Substitutions in a nanobody designed against ribosomal protein uL22

The target is large ribosomal subunit protein uL22 from a Planctomycetota bacterium.

Target sequence: MSTGNRAAAKRARNAKPRRTHRFQAEQHNARISPRKVGLVTTMIQGKRVEDALNELSFDNRRASTMVRKVLQSAVANASSIAGLDPMDLKVVHAVANEGFTLKRFHARGRGRGAAILRRNTHITVAVA

Starting nanobody, numbered sequentially along the chain: EVQLVESGGGLVQAGGSLRLSCVASGIGPNLENAAWYRQPPGNERDWVATIQGGRTNYADSVKGRFTVSRDNAKNTLYLQMNSLEPEDTATYYCWDFYNAIWGQGTLVTVSS

Every structure and binding outcome described here was computed, and none was measured.

Round 1. R55→N with A100→D appeared to impair predicted binding severely. In the starting design, CDR2 residue R55 had grazed target S80 and I81, and CDR3 residue A100 had grazed target R68. The variant found no reliable pose, and neither substitution could be blamed alone. The starting design remained the parent, the best design so far.

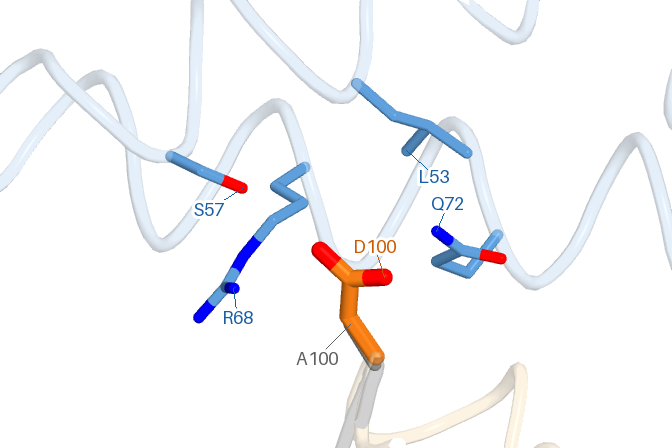
A100→D laid onto the parent's pose near target L53, S57, R68 and Q72, with the old side chain gray, the new one orange and target residues blue. Only one of the repeated predictions is pictured each time, with dashes for its possible hydrogen bonds; some don't hold up in repeat predictions, and the text doesn't count them.

Round 2. In the Q52→H variant, predicted recognition of the target was better. In CDR2, Q52 had packed against target A76 and hydrogen-bonded to N77 and S80. Histidine kept the N77 bond and lay against all three residues, probably because its ring offers a flat face as well as polar nitrogens. Binder Y37 also gained a hydrogen bond to target D85. H52 was carried forward.

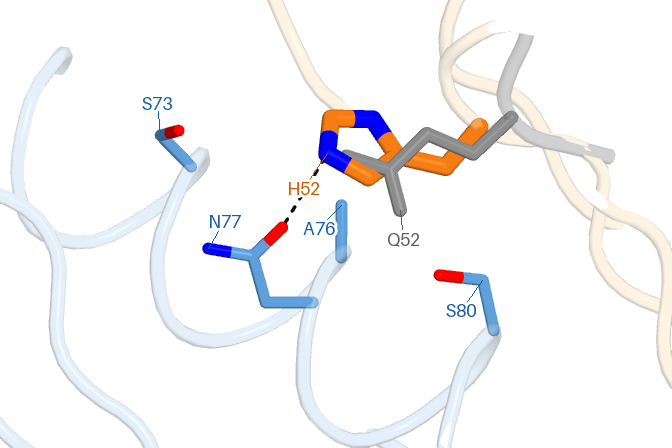
Q52→H beside target S73, A76, N77 and S80.

Round 3. My read on R55→I was a probable gain in computed affinity. Arginine had rested against target S80 and I81, whereas isoleucine only brushed S80, so the local contacts did not explain the gain. The pose shifted: binder W47, W95 and Y98 picked up packing against target L84, E50 and R68, respectively, while binder T50 lost its hydrogen bond to target S79. I55 joined the parent.

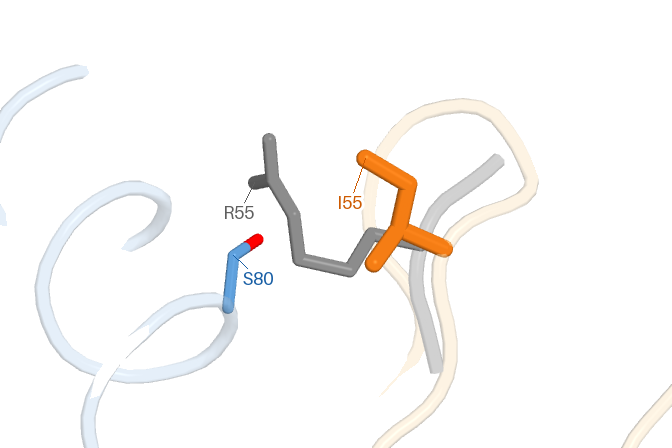
R55→I near target S80, with the parent laid onto the variant's pose.

Round 4. A100→R was predicted to bind far more loosely than the parent. The alanine methyl now sat against target L53 and N54, and with arginine there was no dependable pose. A long, charged side chain was probably too much for this close-fitting spot, and the parent was kept.

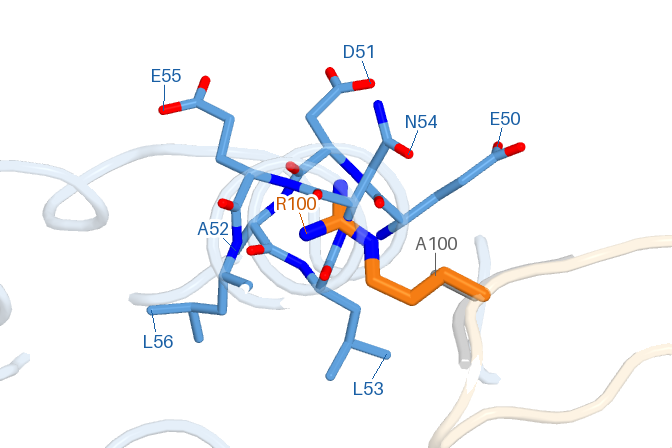
A100→R laid onto the parent's pose near target E50, L53 and N54.

Round 5. N33→T seemed to diminish modelled affinity. In CDR1, N33 had made no consistent contact, and threonine added packing against target Q72. However, binder Y37 lost a hydrogen bond to the target M87 backbone, and binder W47 and W95 came away from target L84 and E50. Those framework and CDR3 losses may have outweighed the new contact. N33 stayed.

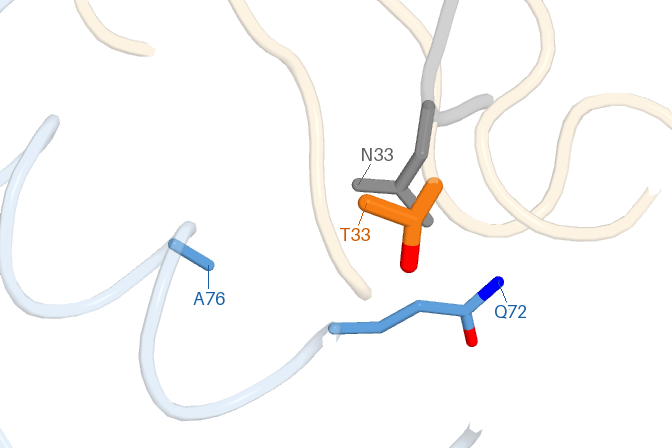
N33→T beside target Q72 and A76.

Round 6. Together, H52→F, N57→L and F97→Y appeared to impair predicted binding. CDR3 residue F97 had packed against target L53, V75 and P86, with its backbone hydrogen-bonded to Q72. In a shifted pose, tyrosine only skimmed target N54, P86 and M87, and binder F52 took over the hydrophobic patch after leaving target A76. Binder L57 touched target A76 and S79 but lacked the asparagine's bond to the S79 backbone. No single cause could be isolated, and all three were dropped.

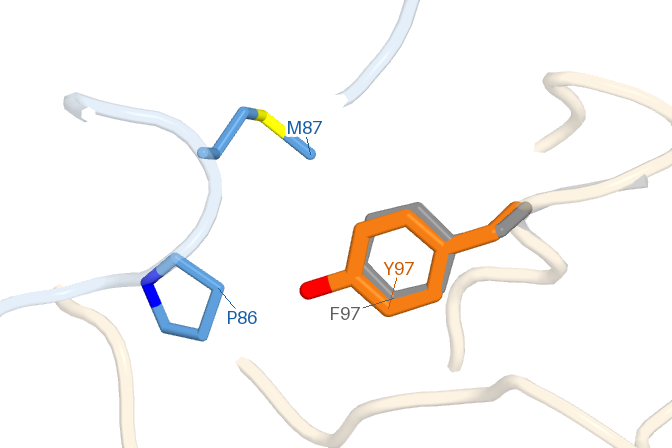
F97→Y near target P86 and M87, with the parent laid onto the variant's pose.

Round 7. In the F97→R variant, predicted recognition was much poorer, with no convincing pose. Target L53, V75 and P86 had given the phenyl ring a nonpolar seat, which presumably offered nothing to compensate for burying a charge. F97 was retained.

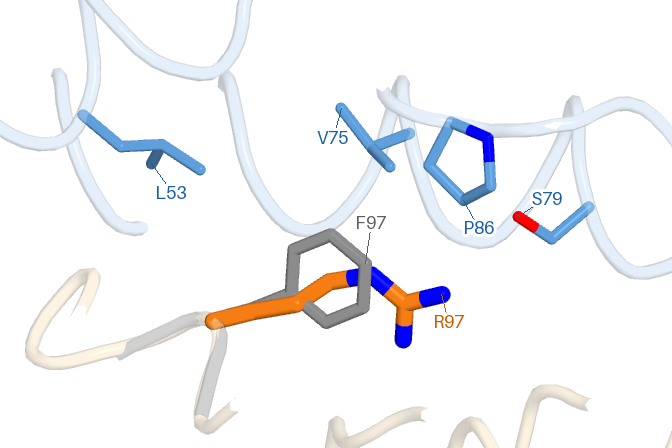
F97→R laid onto the parent's pose near target L53, V75, S79 and P86.

Round 8. I read Y98→R with N99→E as a large loss in computed affinity. In CDR3, Y98 had both packed against and hydrogen-bonded to target R68, while R98 made only a backbone bond to target Q72. Binder N99 had grazed target S57, and E99 merely grazed target R68 and Q72, forming no salt bridge. Repulsion between binder R98 and target R68 was plausible but not tested alone. The parent stood.

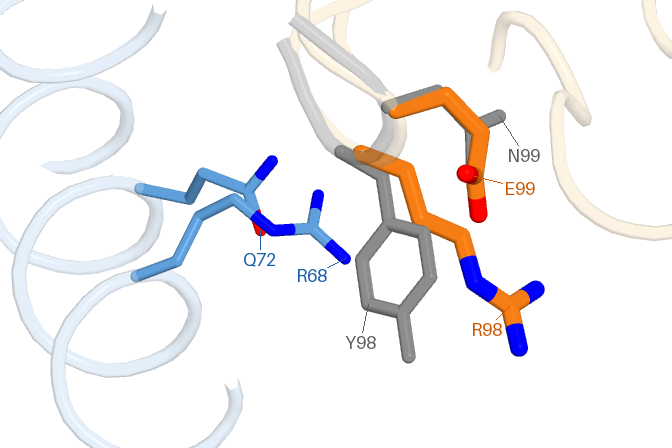
Y98→R and N99→E near target R68 and Q72, with the parent laid onto the variant's pose.

Round 9. Y98→L was likely a looser binder than the parent, by prediction. Leucine hydrogen-bonded to target R68 through its backbone but lost the tyrosine's packing. In this pose, a flat ring probably lay along the arginine better than a branched aliphatic group could. Leucine was not adopted.

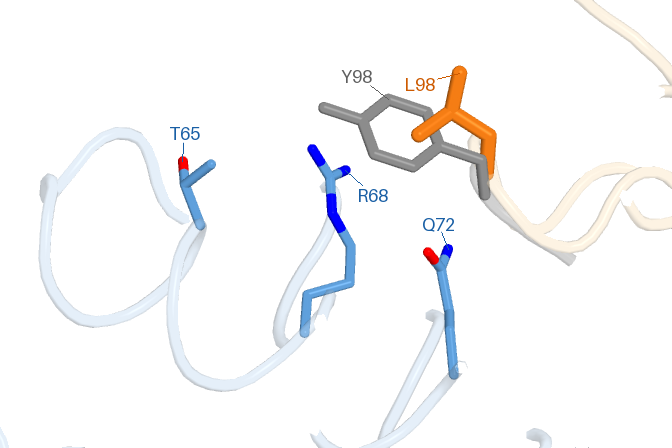
Y98→L beside target T65, R68 and Q72.

Round 10. F97→I seemed to diminish predicted affinity. Isoleucine only brushed target L53 and V75, and both the P86 contact and the backbone bond to target Q72 disappeared. Hydrophobicity alone was apparently not enough, and the patch seemed to need the reach and breadth of the phenyl ring. F97 remained.

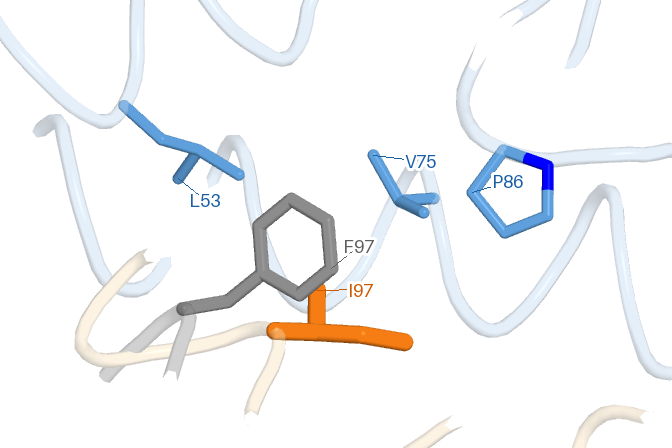
F97→I beside target L53, V75 and P86.

Round 11. Y98→W appeared to improve modelled binding. Tyrosine had engaged only target R68, whereas tryptophan bonded to R68 through its backbone and packed against R68, K69 and Q72. The larger indole probably covered more of these long side chains, and aromatic faces generally pair well with cationic groups. W98 entered the parent.

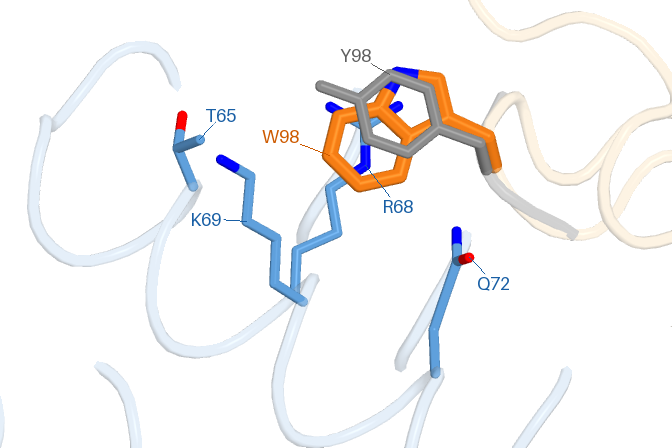
Y98→W beside target T65, R68, K69 and Q72.

Round 12. In the A100→V variant, predicted recognition was poorer. Alanine had sat snugly on target L53 and N54, but valine made only glancing contact with these and with S57 and Q72. Binder W98 also lost its packing on target R68, and binder W95 on target E50. In this parent, the extra bulk may have nudged CDR3 out of place. A100 was kept.

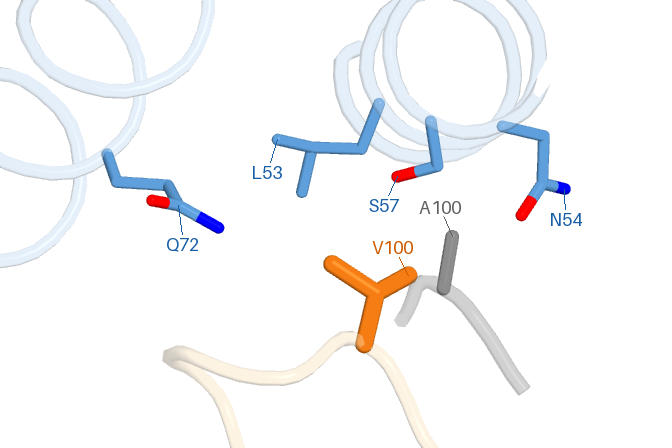
A100→V beside target L53, N54, S57 and Q72.

Round 13. My reading of A100→M was a steep fall in computed affinity. The alanine's fit against target L53 and N54 gave way to no credible pose at all. Since methionine is uncharged, this suggested that length itself was a problem here. The parent was unchanged.

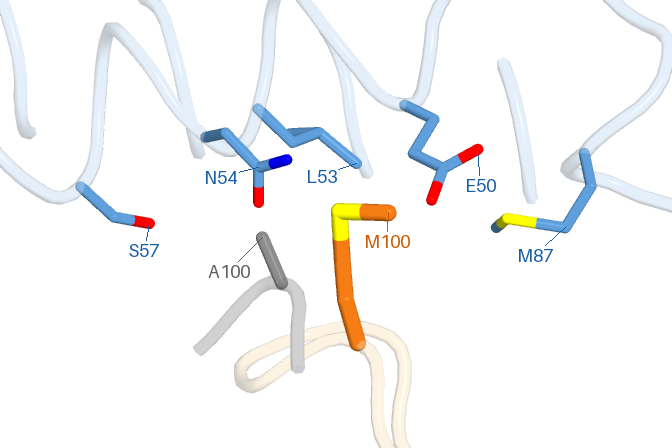
A100→M laid onto the parent's pose near target L53, N54 and S57.

Round 14. The combination of H52→Y, I55→S and A100→K was predicted to bind far more loosely than the parent. H52 had packed on target A76, I55 had grazed target S80, and A100 had rested on target L53 and N54. The variant had no trustworthy pose and was discarded. Lysine fitted the pattern of long side chains at position 100, though the CDR2 substitutions could also have contributed.

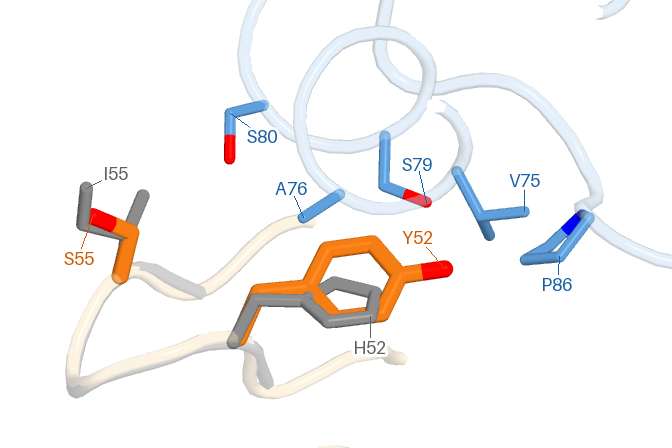
H52→Y and I55→S laid onto the parent's pose near target A76, S79 and S80.

Round 15. P29→A, N33→F and T56→I together seemed to enhance predicted affinity. Binder positions 29 and 56 made no consistent contact before or after. N33, by then hydrogen-bonded to target Q72, became a ring lying across target V75, A76 and S79, a helix face whose small side chains should suit an aromatic group. The pose shifted, with binder F97 reaching target M87 and the W98 backbone bonding to target Q72. F33 was the most visible change, but its effect was not isolated. All three were carried forward.

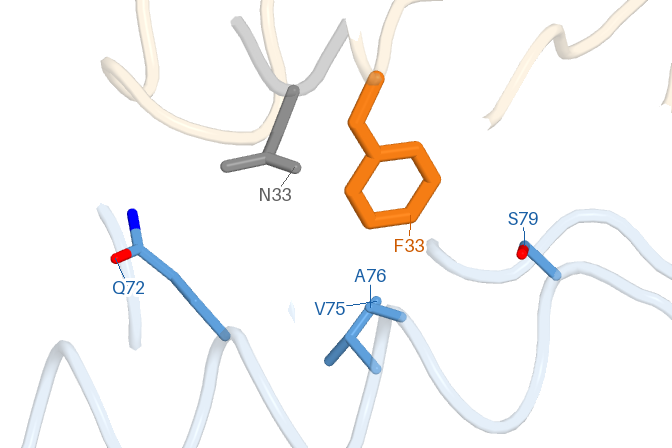
N33→F beside target Q72, V75, A76 and S79.

Round 16. W98→Q with A100→V appeared to improve predicted binding. Glutamine kept the backbone bond to target Q72 but gave up the one to R68, along with the indole's packing on target Q72 and A76. A100 had only grazed target L53 and S57 in this parent, whereas valine packed against L53, N54 and S57. Binder W102 also gained a hydrogen bond to target E50. Valine had fared worse in round 12, so the shifted pose, the slimmer residue 98 or both may have made room for it. Both substitutions were kept.

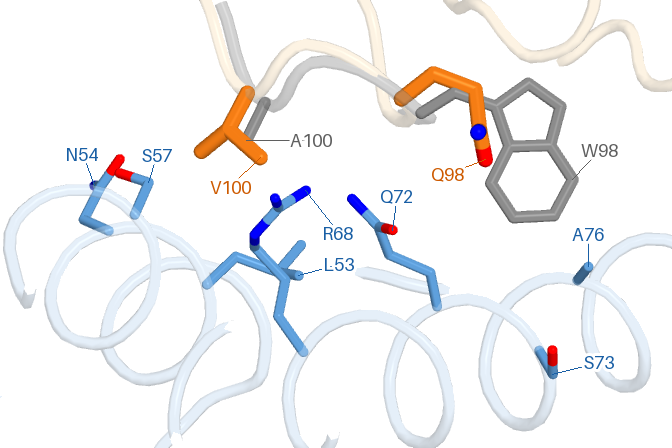
W98→Q and A100→V beside target L53, N54, S57, Q72 and A76.

Round 17. In the variant with F33→L, Y58→F and V100→P, predicted recognition was poorer. Leucine held target V75 and A76 but no longer reached S79. Binder residue 58 still just brushed target G83, and proline touched the same target residues as valine, L53, N54 and S57. Reduced coverage at 33 or proline's backbone constraint could have been responsible, but the contacts did not decide it. The parent was retained.

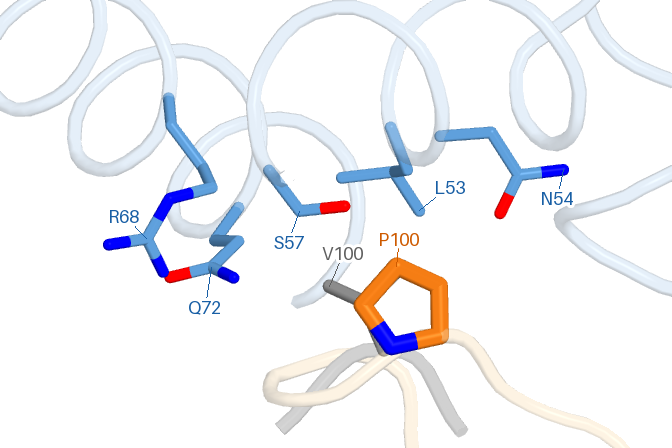
V100→P beside target L53, N54 and S57.

Round 18. I took F33→Y, T50→G and N57→K as a large loss in computed affinity, with no reliable pose. F33 had covered target V75, A76 and S79, and binder T50 had grazed target S79 and P86. Binder N57 had bonded to the target S79 backbone and packed on A82. Burying a hydroxyl, loosening a strand with glycine or removing the amide could each have hurt. None was adopted.

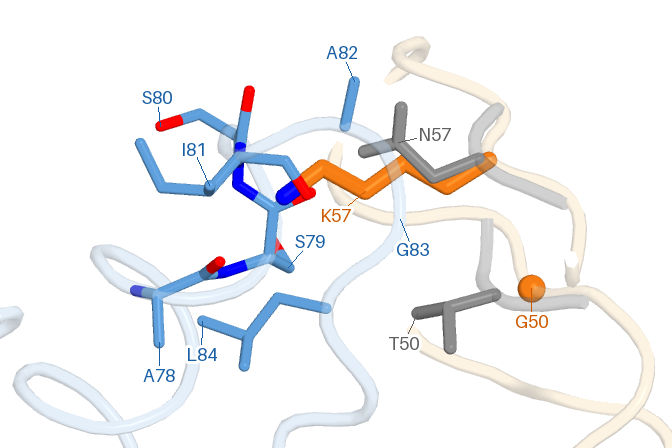
T50→G and N57→K laid onto the parent's pose near target S79, S80 and A82.

Round 19. I55→R, N57→T and V100→N gave a variant predicted to be much looser than the parent. In a shifted pose, R55 packed on target S80, where isoleucine had only grazed S79. T57 touched target S79 and S80 but lost the bond to the S79 backbone. N100 traded valine's packing for a hydrogen bond to target N54, and binder R45 lost its salt bridge to target E50. The new contacts apparently did not make up for the old, and the parent stood.

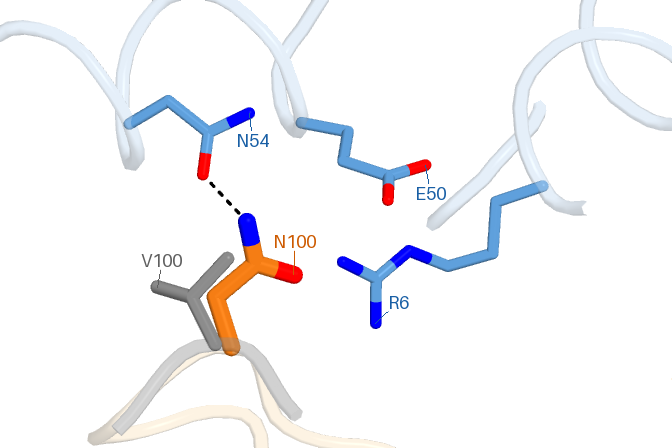
V100→N near target R6, E50 and N54, with the parent laid onto the variant's pose.

The best design overall came from round 16 and carried P29→A, N33→F, Q52→H, R55→I, T56→I, Y98→Q and A100→V. It had a confidently modelled interface and was predicted to bind far better than the starting nanobody.

Final sequence: EVQLVESGGGLVQAGGSLRLSCVASGIGANLEFAAWYRQPPGNERDWVATIHGGIINYADSVKGRFTVSRDNAKNTLYLQMNSLEPEDTATYYCWDFQNVIWGQGTLVTVSS

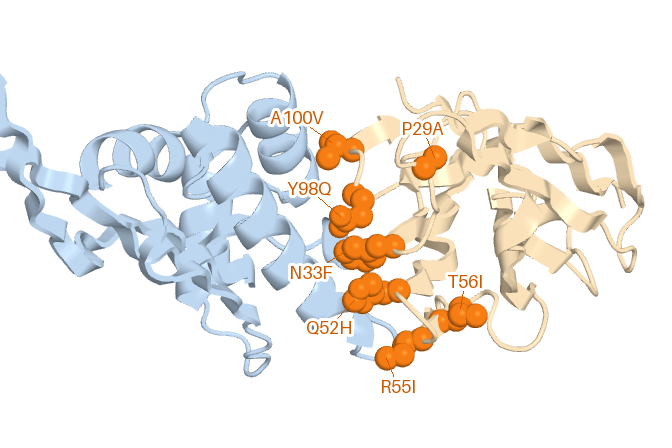
The whole final complex, with the target pale blue, the binder pale orange and side chains that differ from the start as orange spheres.

For this target, the predictions favored aromatic cover of the helix carrying V75, A76 and S79 and of the nearby P86 and M87. Binder F97 had the clearest support, since both isoleucine and arginine fared worse, while F33 arrived as part of a group. Around them, the models favored polar residues able to bond to target S79: histidine at binder 52 and asparagine at 57, although 57 was never varied alone. At 98, tryptophan was preferred in one setting and glutamine, alongside V100, in another, with a backbone bond to the target in each. Position 100 called for a small nonpolar side chain against target L53 and N54, alanine or valine depending on its surroundings.

Unvaried residues completed the modelled interface. Binder Y37, W47 and W95 lay along the target loop and helix from G83 to M87, while binder R45 and W102 engaged target E50. The predictions argued against long or charged side chains at 100, a charge or a smaller aliphatic group at 97, and assuming that a substitution will behave the same way once its neighbors or the pose have changed.